A minibinder against PatD from Synechococcus elongatus

The target is the heterocyst frequency control protein PatD: MDLRSQLVTWQTALTAPEADWIAIQQQGQAIAIALAQTDSDRYLTYRLEIEKHLRLLQLDLSFWQRSRDPQSQQVRVAALQQRQQTLIRYCEAVLTAIAA

The starting binder has 93 residues: SEQEKAEKKEAVEELYELIKEIEALIKKYKKQLKAVKNNPKFDTLAAKLRVKIDFLKTPKKVTENYIAEGKAGPKDIRDNIKLVKALIDWAKQ

This is the structural model for those sequences.
């Protein structure tokens, strides 16, 4: 599967009505690998930022899964949504970059 | 219970030790970044250092907030310690 198709697949997972966080994580890691294989220097900043936010997503998910009360759950859902939007922005930025 | 209080105190002390470790790593990486940031030969290293520095701020803030929240039991604190240690290990790679 080429890089553009991988990015569209990841974008579909990121924008789905109900997030599949395992799929988002796995596909995002595959994108970071593909960017390194395509042109490590050209996409270095995008790759590093994606890897960083995927690691931070693991932290967000761990806190969400440990939430016991509704208020803590709301705070941690908001953090997940903010992380999701950040990943969407990087996915779209890479799609734009590879089209140029 | 007195046993639970002692276990929680020990776990909280470990959280403070993790904060000290994170702060030391940030200081180390900032010093390394300063040494190379204006040298194009080391552009890849500089980029990795910037990401490490920014990355480490999150586990530090999470750990500090966890201590300040004060409601977690010792098992929950120990689980957080494992996660923060894994994030520190990722930064060191």
């Amino acid at each position: 599967m080429d890089l553009r198709s991988q990015l569209v697949t990841w974008q579909t997972a990121l924008t789905a009505p109900e997030a599949d966080w395992i799929a988002i994580q796995q596909q995002g890691q595959a994108i970071a690998i593909a960017l390194a294989q395509t042109d490590s220097d050209r996409y270095l900043t995008y790759r590093l930022e994606i890897e960083k936010h995927l690691r931070l997503l693991q932290l967000d998910l761990s806190f969400w899964q440990r939430s016991r009360d509704p208020q803590s759950q709301q705070v941690r859902v908001a953090a997940l949504q903010q992380r999701q939007q950040t990943l969407i922005r990087y996915c779209e930025a890479v799609l734009t970059a590879i089209a140029a | 219970s007195e046993q639970e209080k002692a276990e929680k105190k020990e776990a909280v002390e470990e959280l403070y030790e993790l904060i000290k470790e994170i702060e030391a790593l940030i200081k180390k990486y900032k010093k390394q970044l300063k040494a190379v940031k204006n040298n194009p030969k080391f552009d890849t290293l500089a980029a990795k250092l910037r990401v490490k520095i920014d990355f480490l701020k999150t586990p530090k803030k999470v750990t500090e907030n966890y201590i300040a929240e004060g409601k977690a039991g010792p098992k929950d604190i120990r689980d957080n310690i494992k996660l923060v240690k894994a994030l520190i290990d990722w930064a060191k790679q």

The site is largely helical. It mixes the nonpolar target residues L44, L48, L56, L59 and F63 with charged ones such as K52, R55 and R66, whose long side chains also offer surface for packing. The binder meets it with its second and third helices. All structures here are computed, and each outcome reflects a predicted assessment of the interface, not a measured affinity. Each design is compared with its parent sequence, the best one up to that point.

If W90F is made, the binder is predicted to bind the target far worse. W90, on the binder's third helix, rests against target R55, whereas the phenylalanine design has no reliable placement on the target. The broad indole ring probably suits the arginine better than a smaller ring does.

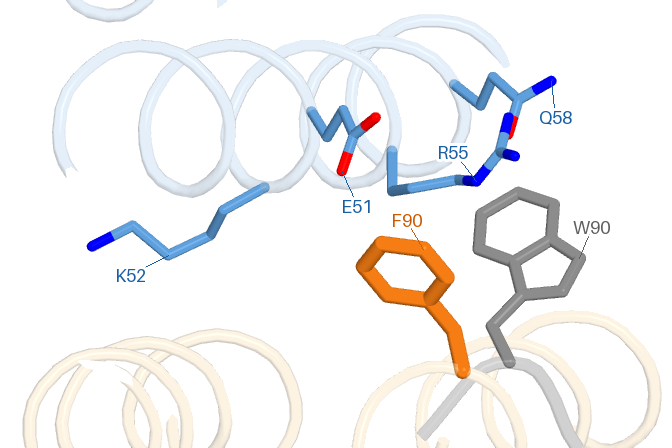
W90F beside target E51, K52, R55 and Q58, with the old side chain in gray, the new one in orange and target residues in blue. Dashes in these pictures mark polar contacts in a single prediction; the text follows the consensus of the predictions, so the two can differ.

With F55A, the binder's predicted hold on the target is looser. F55 extends from the second helix to lie against target K52, R55 and L56. A methyl group is presumably too small to cover this patch, although the mutant complex is too uncertain for its contacts to be read.

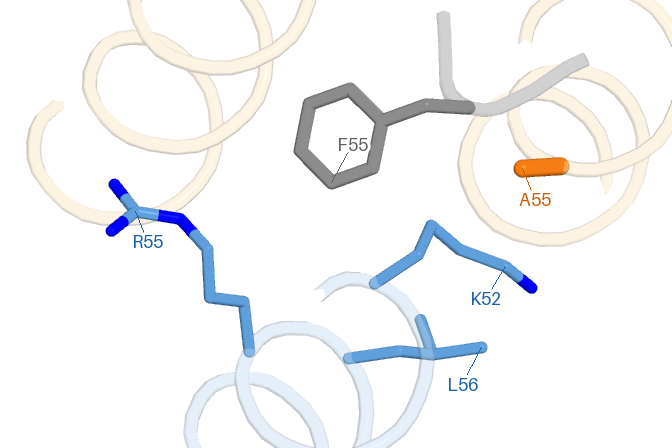
F55A with target K52, R55 and L56.

The V62K mutation is expected to leave the binder better able to bind. Valine at this second-helix position touches only target F63. Lysine keeps that contact, reaches target L59 and forms a salt bridge with target D60, while binder E69 gains a salt bridge to target R76. A hydrocarbon stem with a positive tip seems well matched to a nonpolar patch bordered by an acid. This design becomes the parent sequence.

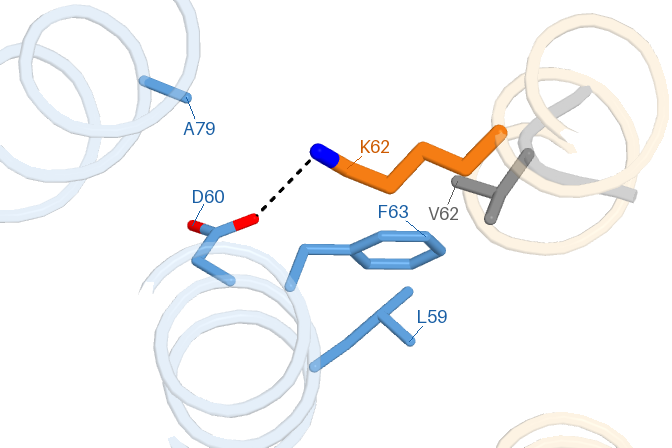
V62K among target L59, D60, F63 and A79.

If D43W is added, predicted binding improves again. The aspartate, on the second helix, has no lasting contact with the target, but tryptophan lies against target D41 and L44. The gain may come from covering more surface, from removing a negative charge near D41, or from both. The parent sequence now carries V62K and D43W.

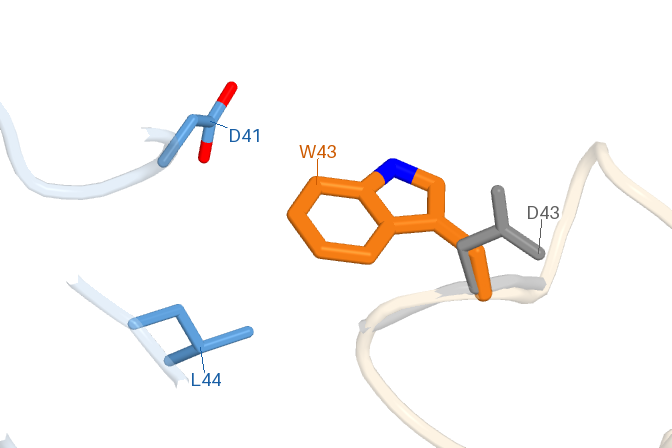
D43W beside target D41 and L44.

The effect of W90E is a far looser predicted hold. In the present parent, binder W90 lies across target E51, K52 and R55; with glutamate, no dependable complex emerges. An acid might seem a natural partner for lysine and arginine, but the result suggests that this patch favors a broad packing surface over a countercharge.

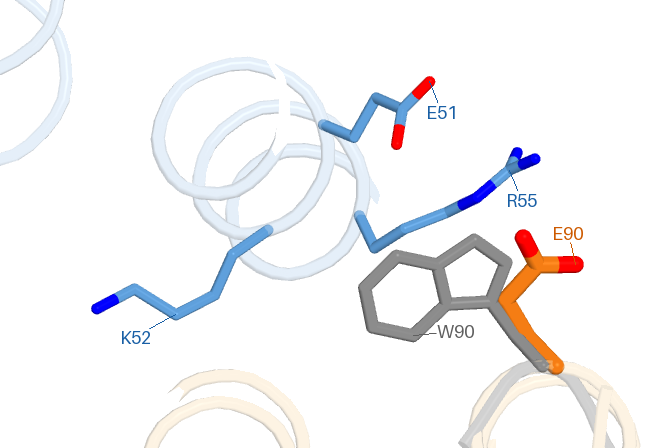
W90E laid onto the earlier design's pose, with target E51, K52 and R55.

The A47W design is expected to be less able to bind. Alanine, on the second helix, only grazes target L44 and L48, whereas tryptophan settles against target T45 and L48. These contacts do not explain the decline, but they show that fuller contact need not mean a better design.

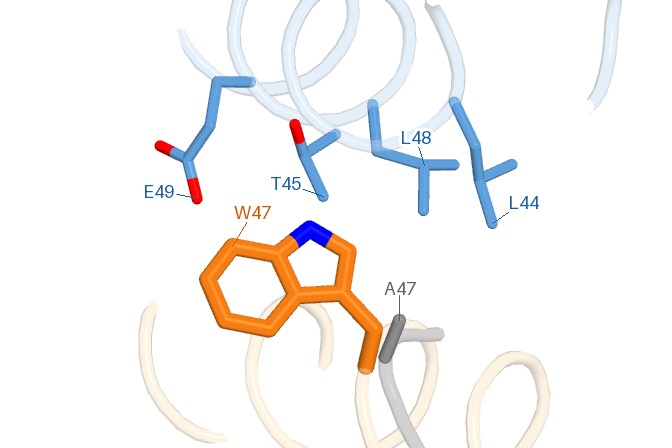
A47W with target L44, T45, L48 and E49.

If D79E is made, the binder is predicted to bind about equally well. Either acid on the third helix lies against target R66 and forms a salt bridge with it. The flexible arginine can probably accommodate the extra methylene group. The parent sequence keeps D79.

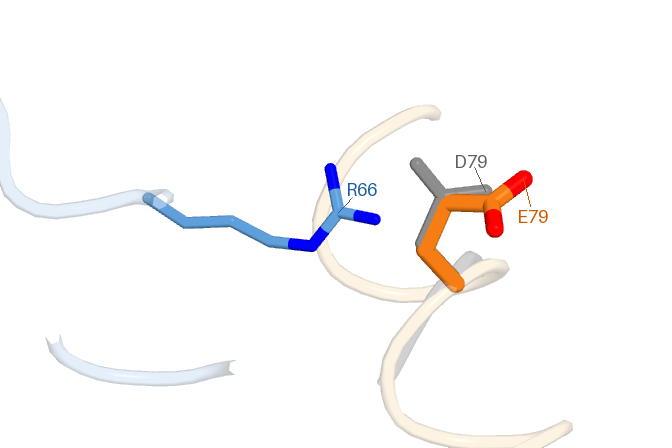
D79E beside target R66.

Made in the parent that carries W43 and K62, W90F again gives a far looser predicted hold. This time the contacts can be compared. Phenylalanine stays against target R55 but gives up E51 and K52, and binder D79 no longer packs against target R66. Aromatic character alone appears insufficient without the reach of tryptophan's fused rings.

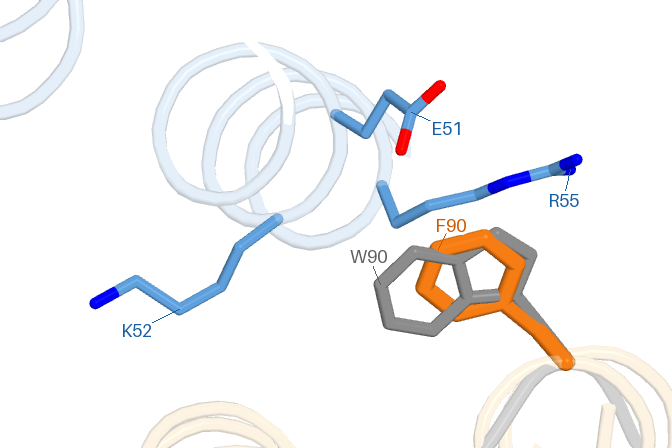
W90F with target E51, K52 and R55.

Together, F55V and L87Q are expected to leave the binder far less able to bind. Valine retains target K52 but loses R55 and L56. On the third helix, L87 touches target R55 and L59; glutamine stays against R55 and hydrogen bonds to it, but loses L59. Elsewhere, binder L83 shifts from target L59 to S62, binder D54 gains packing against target K52, and binder D76 loses it against target R66. Reduced nonpolar contact plausibly outweighs the new hydrogen bond, though the two mutations cannot be judged separately.

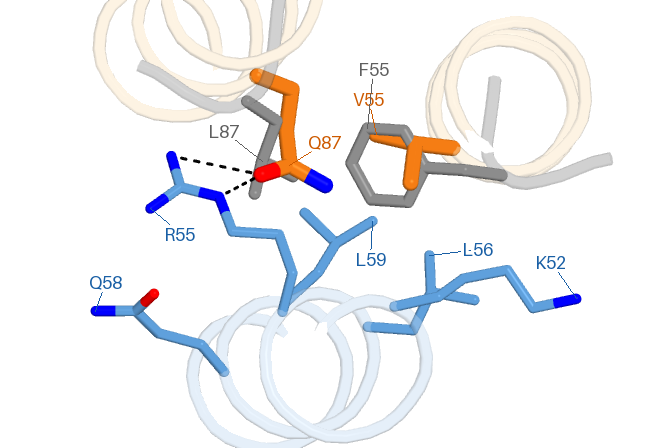
F55V and L87Q with target K52, R55, L56, Q58 and L59.

If A68K is introduced, predicted binding stays about the same. Neither side chain at this second-helix position makes a persistent contact with the target, so the added charge presumably has no partner. The mutation is not carried forward.

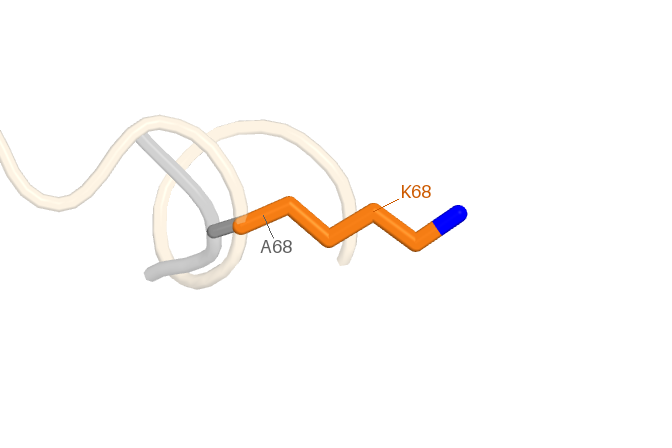
A68K, with no target residue close enough to be drawn.

F55L loosens the binder's predicted hold. Leucine still meets target K52 and L56 but misses R55, which phenylalanine reaches. Binder P59 also loses touch with target L59, while binder D54 and L83 gain packing against target K52 and S62, respectively. Since leucine is also hydrophobic, the size and flat face of the phenyl ring probably matter here.

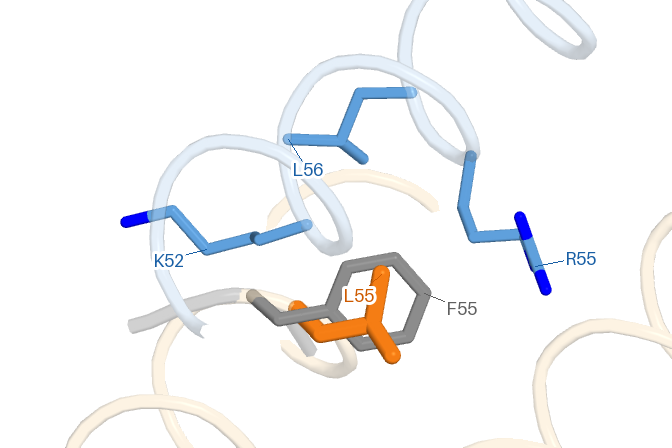
F55L beside target K52, R55 and L56.

The V51A mutation is expected to leave the binder much less able to bind. Valine, on the second helix, spans target L48 and K52. Alanine reaches only L48, and the contact between binder P59 and target L59 disappears. The branched side chain seems to fill a space on which the fit of the helix depends.

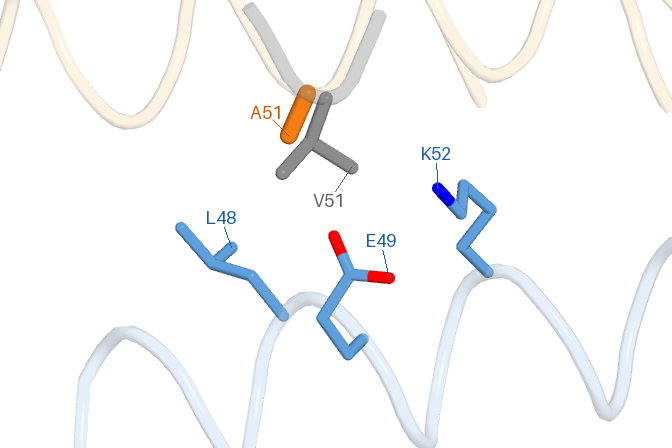
V51A with target L48, E49 and K52.

If E69Q is made, the binder is predicted to bind far worse. The salt bridge from this second-helix glutamate to target R76 gives way to a hydrogen bond. Glutamine has nearly the same shape, so the lost charge may matter in this parent, although that one contact hardly explains so large a fall.

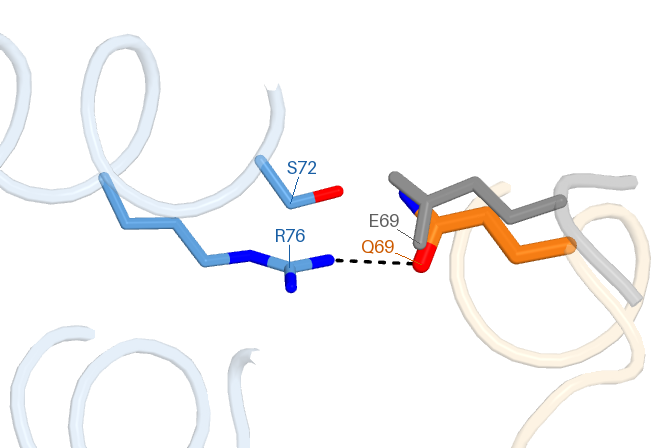
E69Q beside target S72 and R76.

The joint effect of T58R and E69D is a far looser predicted hold. In the parent's second helix, T58 rests on target L56 and E69 pairs with target R76; the double mutant cannot be placed with any certainty. A bulky cation beside the leucine could be at fault, as could a shorter acid facing the arginine, but neither is tested alone.

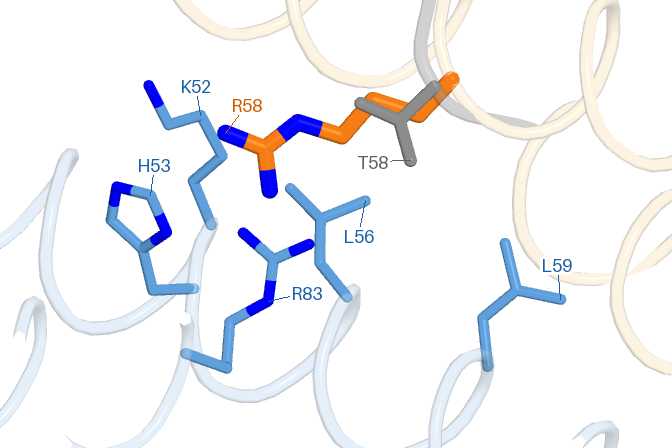
T58R laid onto the earlier design's pose, with target K52, H53, L56, L59 and R83.

The reversion K62V is expected to leave the binder far less able to bind. Valine keeps target F63 but loses the packing against target L59 and the salt bridge to D60. Binder P59 also parts from target L59, and binder K71, in a loop, loses its salt bridge to target D69. The lysine's contacts thus appear to outweigh any repulsion from nearby target R83.

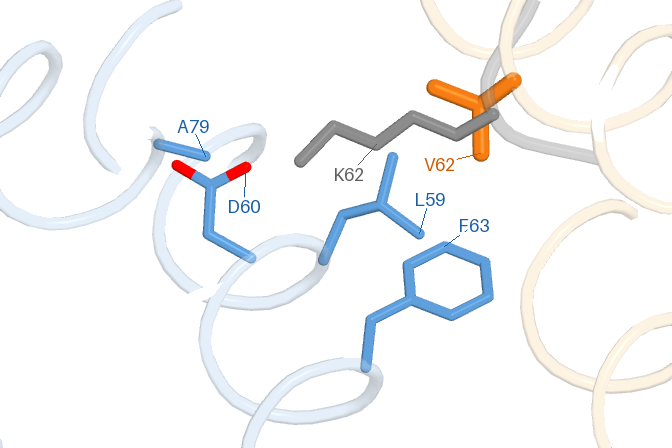
K62V among target L59, D60, F63 and A79.

If F55W and Y66D are made together, predicted binding is far worse. In the parent, F55 covers target K52, R55 and L56, and Y66, farther along the same helix, leans on target F63. The mutant has no trustworthy bound arrangement. Tryptophan may crowd its site, and aspartate is a poor partner for a phenyl ring, but their shares in the loss are unknown.

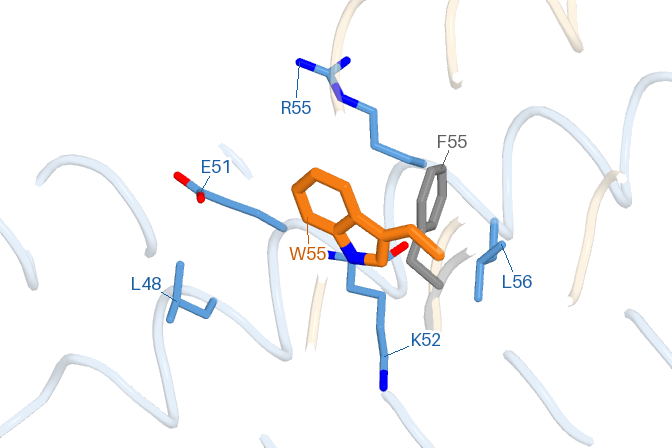
F55W laid onto the earlier design's pose, with target L48, E51, K52, R55 and L56.

With T44R and P59L, both on the second helix, the predicted hold is far tighter. Arginine preserves threonine's contact with target L44 and adds a salt bridge to target D41. The binder's new leucine only brushes target L59, against which the proline packs, and binder K48 and K62 lose their respective contacts with target L48 and F63. The new charge pair may help, and replacing proline may allow a more regular helix, but neither mutation can take the credit alone. Both enter the parent sequence.

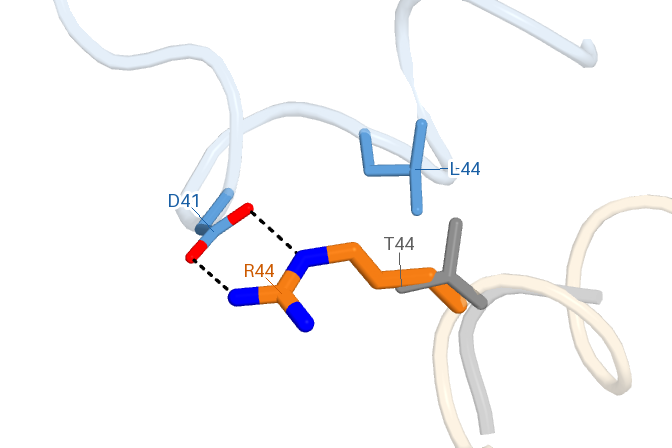
T44R beside target D41 and L44.

In this new parent, E69Q is expected to leave the binder about as able to bind as before. The salt bridge to target R76 again becomes a hydrogen bond, now without the earlier penalty. The local contacts do not account for the difference; perhaps an interface improved elsewhere depends less on this charge pair. E69 is retained.

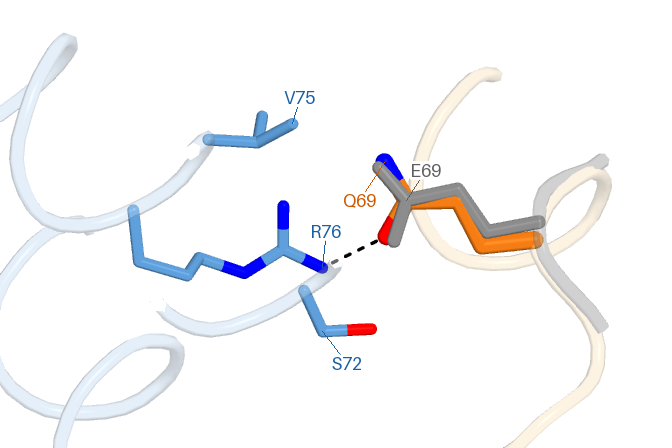
E69Q with target S72, V75 and R76.

The best design of the series combines D43W, T44R, P59L and V62K. Its interface is modelled with confidence, and it is predicted to bind far better than the starting binder.

Its sequence is: SEQEKAEKKEAVEELYELIKEIEALIKKYKKQLKAVKNNPKFWRLAAKLRVKIDFLKTLKKKTENYIAEGKAGPKDIRDNIKLVKALIDWAKQ

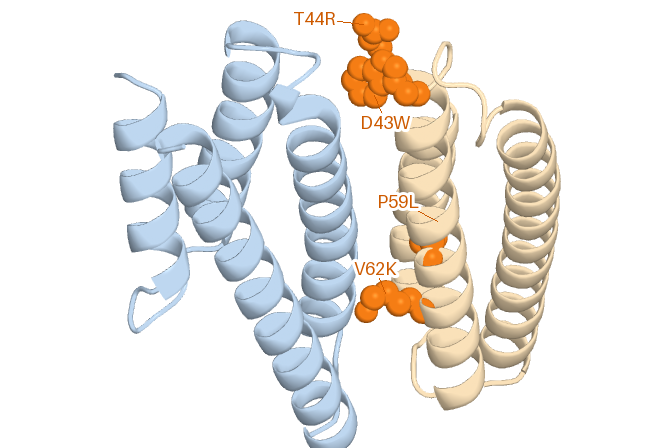
The whole final complex, with the target in pale blue, the binder in pale orange and side chains that differ from the start as orange spheres.

Against this target, the predictions favor a core of closely fitted nonpolar side chains. The binder is best served by valine at 51 against target L48 and K52, phenylalanine at 55 across target K52, R55 and L56, and tryptophan at 90 across target E51, K52 and R55. Binder T58, Y66, L83 and L87 extend this surface over target L56, L59 and F63, although their individual contributions are not isolated.

Around the core, the predictions favor side chains that reach the target's acids while covering the neighboring leucines: lysine at 62 for target D60 and L59, and tryptophan at 43 for target D41 and L44. Arginine at 44, also facing D41, is favored in combination with leucine in place of proline at binder position 59. Either acid serves at 79 opposite target R66, and glutamate is the safer choice at 69 opposite target R76, though its importance varies with the rest of the sequence.

The changes to avoid, by these predictions, are smaller side chains at binder positions 51, 55 and 90, an acid in place of W90, valine at 62 and tryptophan at 47. Although the center of the site carries charge, it appears to favor well-sized packing surfaces, with charge pairs arranged around them.